# Antibody substitutions at the interface with Immunity protein 22

A cysteine on a strand near the N terminus marks the site on bacterial Immunity protein 22 that this antibody Fv covers. The site also takes in a second strand, nearby loops and one face of a helix. Structures and outcomes alike come from computer prediction, with nothing measured in the laboratory.

Target: MASNKQCFLVNIWIGIADENFGNYIDQDRYGDECAFCQDIGQRYDVDTFSVYVAENLVDLDDLIVEIPFSESYEDVLIGKCNEIGLTKANAYISILNEKLEIADKTKDFSGLRFIGTFYYYLPDEWSKNGVI

Starting design: VH: QVQLVQSGAEVKKPGSSVKVSCKASGGLLKYDAINWVRQAPGQGLEWMGGIEPSLDIINYAQKFQGRVTITADKSTSTAYMELSSLRSEDTAVYYCARASPELGFIPIALDVWGQGTTVTVSS VL: QSVLTQPPSASGTPGQRVTISCSGSSSDTGLIGINWYQQLPGTAPKLLIYDDDERLSGVPDRFSGSKSGTSASLAISGLQSEDEADYYCAAWDLSQSVVVFGGGIKLTVL

The predicted pose of the binder on its target:
């Protein structure tokens, strides 16, 4: 018994989605030619991919709290966004459990910025029930 | 500006335990972790384990599992490492070191180190 | 069990560029977040590089890190006598949730 708690990765983009954003991420329609997939160097797993686009700009705190497992990294993520002058946004992308090799992390992702890769832990109740 | 101040040197007999303290003067930020790394004379660095108090995460190196206990007191910003059933090969300098999530995407970059605590185990 | 392998020693002369290597063995879950430490005799280690190639503030820019696959390198350009030290790489083993240190390499400046 008693092993270390499992650590997982999350990759996060935040910003102001442009009008092409929906097509940019549409892996089902464009397959290997999906522009987002080309920019991250692989297809994404729909089960670990999350995306959100609000109608209006919101404060980062309100947006980030909705990102999967954000309790593990939210203050760090907010700090990194502030460092690059990103204080309001309407969209995020998160990709769980992938070690991505992104060729150009500083490019524009259809209005979003790649903020970084963070890690998270599952809540104890999830681990105890054996759901994972 | 954080500094880590460790408890003083210890001389111990085989079979006993040692508990080393590590106080973070200036406090720790949310998600900061305290790690324990030892170095036997003339040898390399060996990670023993670490604690991140805000998420209640404690990790141990497999080699020390069952002999090491790492704890923290958030009110005093102090971490503790207790190593039991001491043997002569446990003679080493024991360091605590801080990892902050503001460095890198995984808080394992040890940017602040304590002065080290020499533990000598001899009969 | 994950391992980071470093050669036991290296040497160079003042002004040279030297490269210190660090090799992992895993193909799947790999060691991540390569850090580099310098340890001068009788002192605690000092962080130089984190996240594979990010230089800590205050570290001279003649120190640089890189990573390709499971191999990582620390380059020191314009070698100086005060660079004579032990150098360690370290990484996070994601699958085991542990930190792994390389065995260290003694750099001698001739």
């Amino acid at each position: 018994m008693a092993s270390n708690k499992q650590c997982f990765l999350v990759n996060i983009w935040i910003g102001i989605a442009d009008e092409n954003f929906g097509n940019y991420i549409d892996q089902d329609r464009y397959g290997d030619e999906c522009a987002f997939c080309q920019d991250i160097g692989q297809r994404y797993d729909v089960d670990t991919f999350s995306v959100y686009v609000a109608e209006n700009l919101v404060d980062l705190d309100d947006l980030i709290v909705e990102i999967p497992f954000s309790e593990s990294y939210e203050d760090v993520l907010i700090g990194k966004c502030n460092e690059i002058g990103l204080t309001k946004a309407n969209a995020y992308i998160s990709i769980l459990n992938e070690k991505l090799e992104i060729a150009d992390k500083t490019k524009d992702f259809s209005g979003l910025r790649f903020i970084g890769t963070f890690y998270y832990y599952l809540p104890d109740e999830w681990s105890k029930n054996g759901v994972i | 500006q954080v500094q880590l101040v460790q408890s003083g040197a210890e001389v111990k007999k085989p079979g006993s335990s040692v508990k080393v303290s590590c106080k973070a003067s200036g406090g720790l930020l949310k998600y900061d972790a305290i790690n324990w790394v030892r170095q036997a004379p003339g040898q390399g660095l060996e990670w023993m384990g670490g604690i991140e108090p805000s998420l209640d995460i404690i990790n141990y190196a497999q080699k020390f599992q069952g002999r090491v206990t790492i704890t923290a007191d958030k009110s005093t910003s102090t971490a503790y490492m207790e190593l039991s059933s001491l043997r002569s090969e446990d003679t080493a300098v024991y360091y605590c070191a801080r990892a902050s999530p503001e460095l890198g995407f995984i808080p394992i970059a040890l940017d602040v180190w304590g002065q080290g605590t020499t533990v000598t185990v001899s009969s | 069990q994950s391992v980071l392998t470093q050669p036991p020693s290296a040497s160079g002369t003042p002004g040279q560029r030297v490269t210190i290597s660090c090799s992992g063995s895993s193909s799947d879950t790999g060691l991540i977040g390569i850090n580099w430490y310098q340890q001068l005799p009788g002192t605690a280690p000092k962080l130089l590089i984190y996240d594979d190639d990010e230089r800590l503030s205050g570290v001279p820019d003649r120190f640089s890190g890189s990573k390709s696959g499971t191999s990582a390198s620390l380059a020191i350009s314009g070698l100086q006598s005060e660079d004579e030290a032990d150098y360690y790489c370290a990484a996070w083993d994601l699958s085991q949730s542990v930190v792994v240190f390389g065995g260290g390499i003694k750099l001698t400046v001739l």

Numbering is sequential along each chain. At the start, light-chain CDR-L3 runs along target N4 to L9, making hydrogen bonds and nonpolar contacts. Heavy-chain CDR-H1 meets the helix around target D75, CDR-H2 reaches target N4, K5 and Y121, and CDR-H3 spans target V76, T117 and Y119. Each design is built on the best one so far, called the working design, and compared with it.

## 1. Light-chain L94N

The light-chain L94N design's affinity is estimated to be lower than that of the starting design. In CDR-L3, leucine rests against target C7 and L9, whereas asparagine only grazes Q6 and C7. Contacts shift elsewhere too, but a polar amide probably suits this nonpolar patch poorly. Leucine stays.

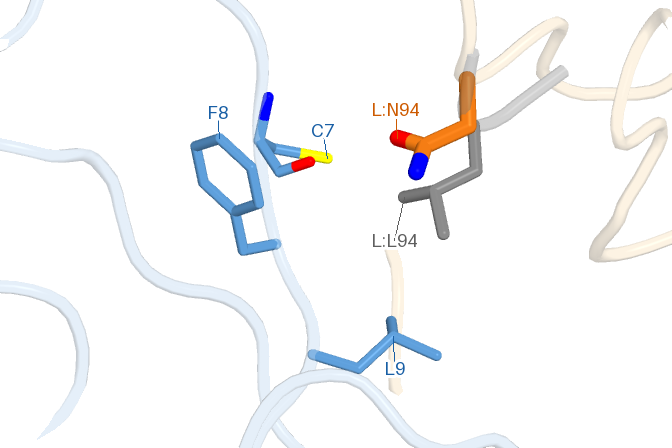
Light-chain L94N, with the old side chain in gray, the new one in orange, and target C7, F8 and L9 in blue. In every panel, a dashed line is a polar contact in that particular model; the discussion ignores those that don't recur across predictions.

## 2. Heavy-chain E102Y

The heavy-chain E102Y design is predicted to bind the target better. The CDR-H3 glutamate scarcely reaches target K80, while tyrosine lies along the helix against V76, G79 and E83. Since target G79 has no side chain, it plausibly leaves room for a ring, and removing a negative charge near E83 may also help. This becomes the working design.

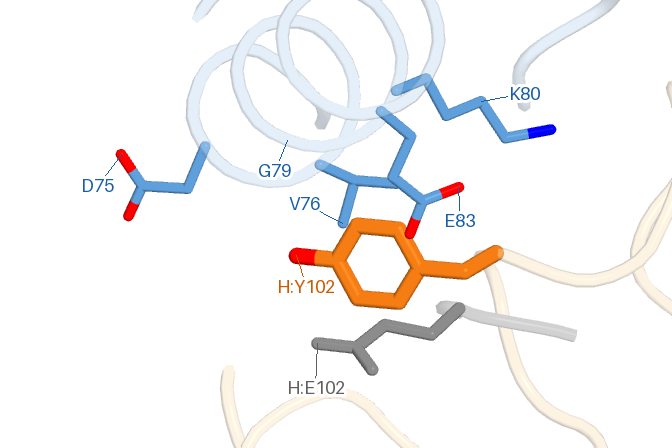
Heavy-chain E102Y beside target D75, V76, G79, K80 and E83.

## 3. Heavy-chain P101S + light-chain L94N

Heavy-chain P101S + light-chain L94N weakens computed binding. In CDR-H3, serine keeps little of proline's contact with target V76, and the light-chain asparagine again gives up close packing against target C7 and L9. Design 1 suggests that L94N could account for the decline, leaving the effect of P101S unresolved here. Neither is kept.

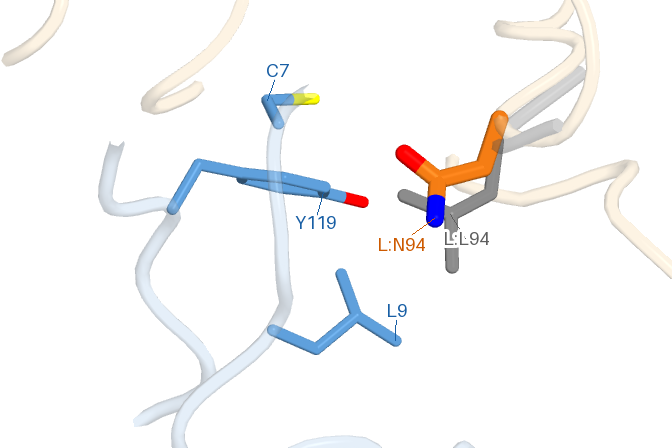
Light-chain L94N beside target C7, L9 and Y119.

## 4. Heavy-chain I106L

Heavy-chain I106L is expected to leave the antibody better able to bind the target. Both CDR-H3 side chains make only marginal contact, isoleucine with target T117 and Y119, and leucine with L9 and Y119.

The benefit may be indirect, with the differently branched side chain letting its neighbors settle. Heavy-chain F105 gains packing against target L9 and K99, and light-chain S97 gains a hydrogen bond to the target C7 backbone, although light-chain I32 and W92 lose their packing against target K99 and Y119, respectively. I106L joins E102Y in the working design.

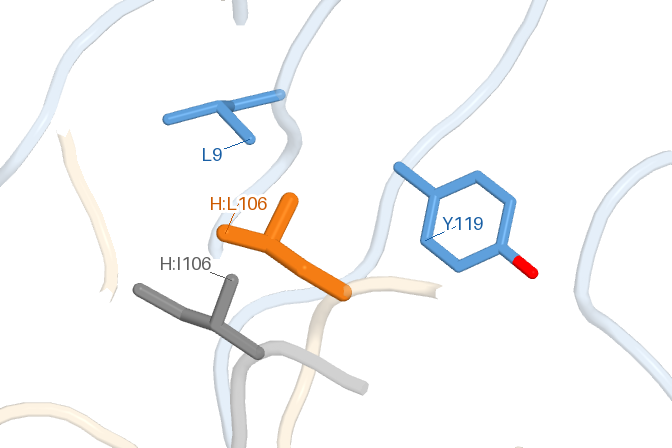
Heavy-chain I106L near target L9 and Y119, with the old binder laid onto the new pose.

## 5. Heavy-chain F105H

Relative to the working design, heavy-chain F105H makes the antibody a poorer predicted binder. This CDR-H3 phenylalanine contacts target L9, K99 and T117. Histidine keeps T117, hydrogen-bonds to its backbone and reaches K80, but leaves L9 and K99. The smaller, more polar ring apparently does not make up for the lost nonpolar contact. Phenylalanine stays.

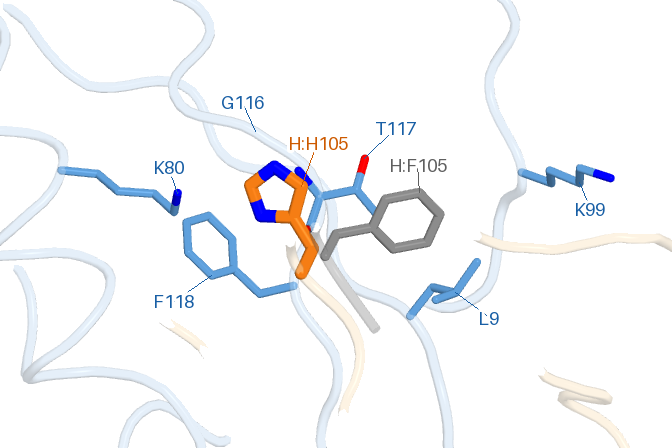
Heavy-chain F105H among target L9, K80, K99, G116, T117 and F118.

## 6. Heavy-chain P101G + G104E

The modeled complex suggests that heavy-chain P101G + G104E loosens binding. Position 101 loses most of its contact with target V76. At 104, glycine brushes target K80, whereas glutamate finds no lasting partner. Heavy-chain F105 also shifts from target L9 and K99 toward V76. Replacing a rigid proline and a flexible glycine together may reshape CDR-H3, but their effects cannot be separated. Both substitutions are dropped.

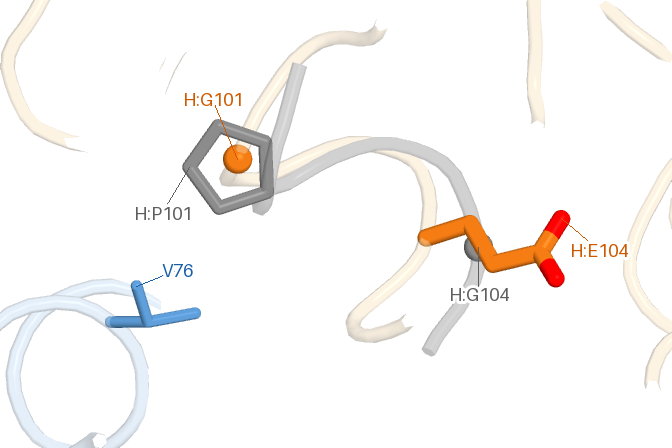
Heavy-chain P101G + G104E with target V76.

## 7. Heavy-chain P101S

The estimated affinity with heavy-chain P101S alone is close to that of the working design. Proline sits against target V76 and serine hardly does, so this contact appears dispensable. That supports light-chain L94N as the liability in design 3. The working design is unchanged.

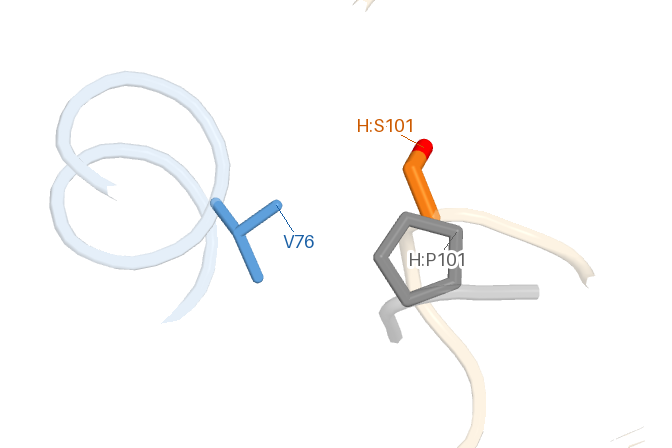
Heavy-chain P101S beside target V76.

## 8. Heavy-chain Y31N + P101A

The heavy-chain Y31N + P101A design binds better, according to the prediction. In CDR-H1, tyrosine leans on target D75, while the smaller asparagine contacts V76. Alanine at 101 largely gives up V76, and heavy-chain E52 gains a hydrogen bond to target Y121. The smaller side chains may let the loops seat differently against the helix, though neither can be credited alone. Both enter the working design.

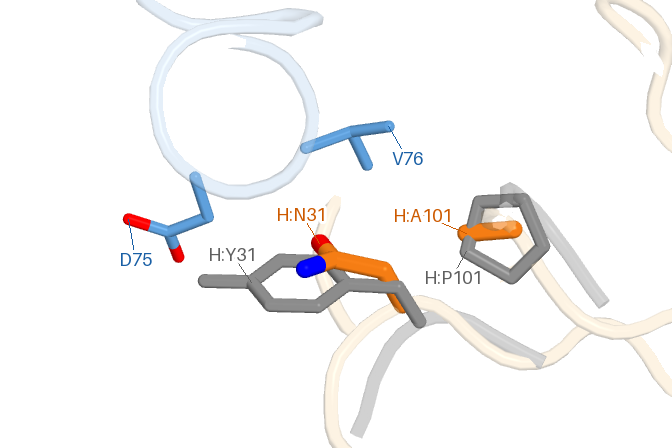
Heavy-chain Y31N + P101A beside target D75 and V76.

## 9. Heavy-chain Y102M

Heavy-chain Y102M leaves predicted binding about as it is. Tyrosine covers target V76 and G79 and hydrogen-bonds to the D75 backbone. Methionine loses that bond but covers V76, G79, K80 and E83, and its backbone bonds to K80. The helix therefore seems to accept a large, uncharged side chain with or without a ring. Tyrosine stays.

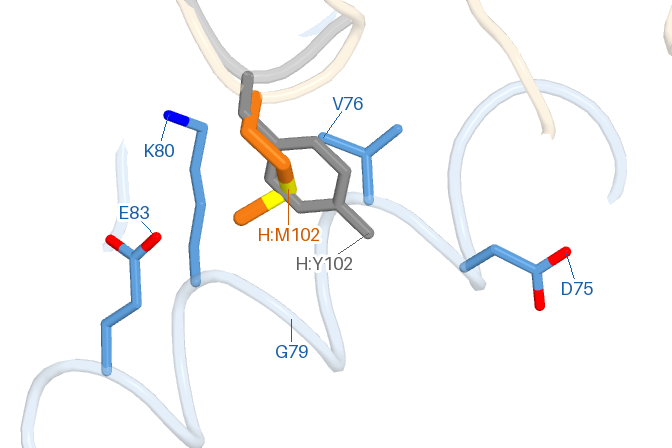
Heavy-chain Y102M beside target D75, V76, G79, K80 and E83.

## 10. Light-chain S95Y

Light-chain S95Y is expected to leave the antibody about as able to bind as before. The CDR-L3 serine skims target Q6, and tyrosine makes fuller contact with it. Meanwhile, heavy-chain Q65 loses its contacts with target M1 and A2, which may offset any gain. The substitution is not kept.

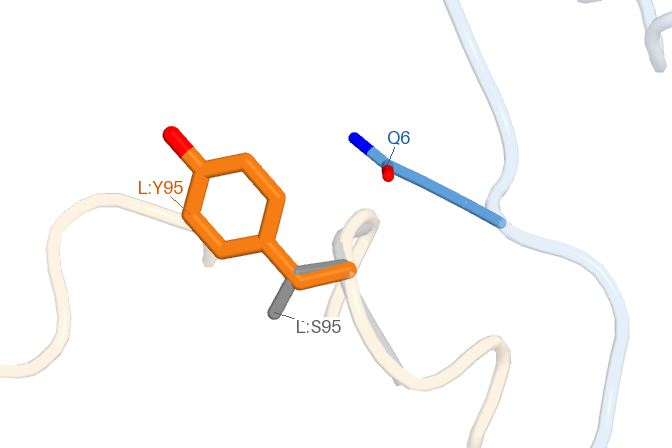
Light-chain S95Y beside target Q6.

## 11. Heavy-chain K30G

Relative to the working design, heavy-chain K30G gives a roughly equivalent binder in the model. The CDR-H1 lysine lies against target D75 and forms a salt bridge with it, while glycine makes no persistent contact. The bridge may add little, as is common when water competes for the charges. Lysine stays.

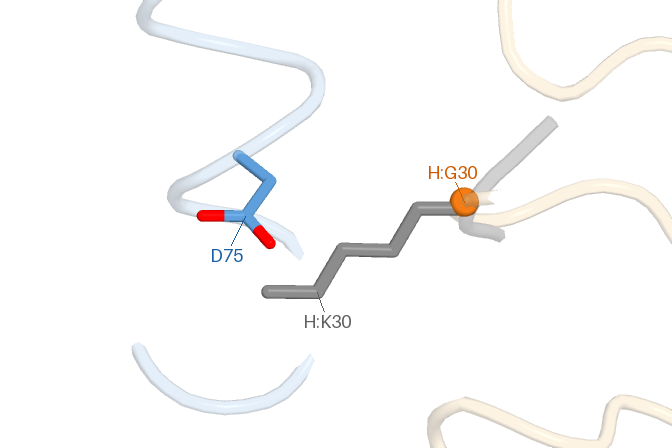
Heavy-chain K30G beside target D75.

## 12. Light-chain L94Y

The modeled complex suggests that light-chain L94Y loosens binding. Leucine fits against target C7 and L9 and shares a backbone-to-backbone hydrogen bond with C7. Tyrosine retains only a glancing contact with C7. Together with L94N, this implies that the patch favors both nonpolar character and moderate size. Leucine stays.

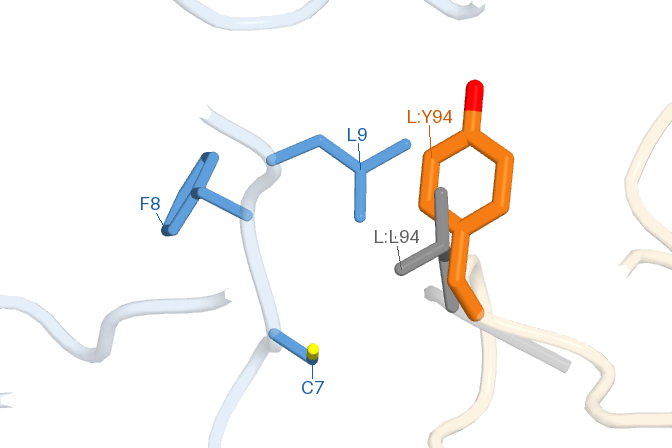
Light-chain L94Y beside target C7, F8 and L9.

## 13. Light-chain S95F

The light-chain S95F design's affinity is estimated to be near that of the working design. Like serine, phenylalanine only skims target Q6. Neither ring tried here brings a net gain, which suggests a tolerant, peripheral position. Serine stays.

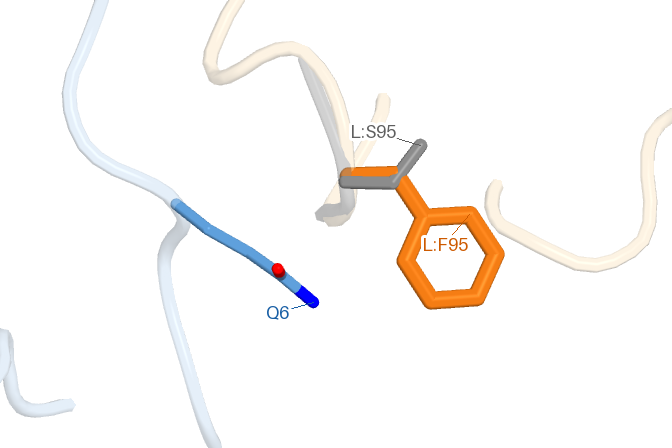
Light-chain S95F beside target Q6.

## 14. Heavy-chain F105Y

The heavy-chain F105Y design is predicted to bind about equally well. Tyrosine preserves phenylalanine's contacts with target L9 and T117 and adds K99. Unlike histidine, it keeps a six-membered ring against L9, which may explain why it is tolerated. Phenylalanine stays.

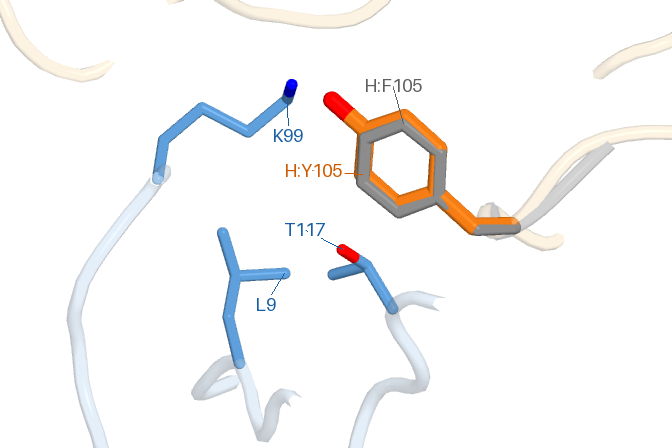
Heavy-chain F105Y beside target L9, K99 and T117.

## 15. Heavy-chain G104L

Heavy-chain G104L greatly weakens computed binding. Glycine only brushes target K80, leucine has no stable target contact, and the heavy-chain Y102 backbone even gains a hydrogen bond to K80. These contacts do not explain so large a loss. CDR-H3 may need glycine's small size or backbone freedom here, which would also fit design 6. Glycine stays.

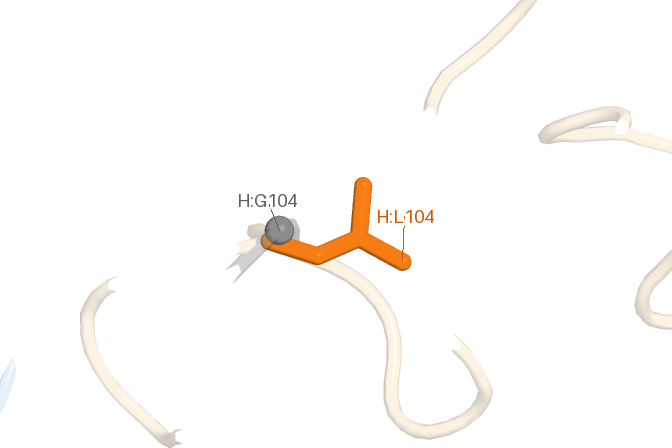
Heavy-chain G104L, with no target residue close enough to be drawn.

## Final design and what the target favors

The best design overall is design 8, which carries heavy-chain Y31N + P101A + E102Y + I106L with the original light chain. It is predicted to bind far better than the start, and its interface is modeled with confidence.

Final design: VH: QVQLVQSGAEVKKPGSSVKVSCKASGGLLKNDAINWVRQAPGQGLEWMGGIEPSLDIINYAQKFQGRVTITADKSTSTAYMELSSLRSEDTAVYYCARASAYLGFLPIALDVWGQGTTVTVSS VL: QSVLTQPPSASGTPGQRVTISCSGSSSDTGLIGINWYQQLPGTAPKLLIYDDDERLSGVPDRFSGSKSGTSASLAISGLQSEDEADYYCAAWDLSQSVVVFGGGIKLTVL

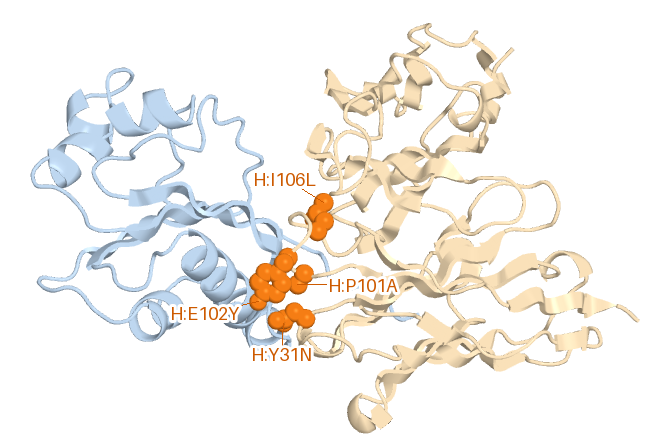
The whole final complex, with the target in pale blue, the binder in pale orange and the side chains that differ from the start as orange spheres.

The predictions favor well-fitted, uncharged side chains on both the strands and the helix. These are leucine at light-chain 94 against target C7 and L9, phenylalanine or tyrosine at heavy-chain 105 against target L9 and T117, and tyrosine or methionine at heavy-chain 102 over target V76 and G79. Hydrogen bonds from light-chain Q96 and S97 to the target's N-terminal segment, and from heavy-chain E52 to target Y119 and Y121, accompany this packing, though those positions are untested.

In the heavy chain, the predictions also favor glycine at 104, leucine over isoleucine at 106, and N31 together with A101. They are largely indifferent to the heavy-chain K30 salt bridge and to a ring at light-chain 95. They argue against asparagine or tyrosine at light-chain 94, glutamate at heavy-chain 102, histidine at heavy-chain 105 and, most strongly, a bulky leucine at heavy-chain 104.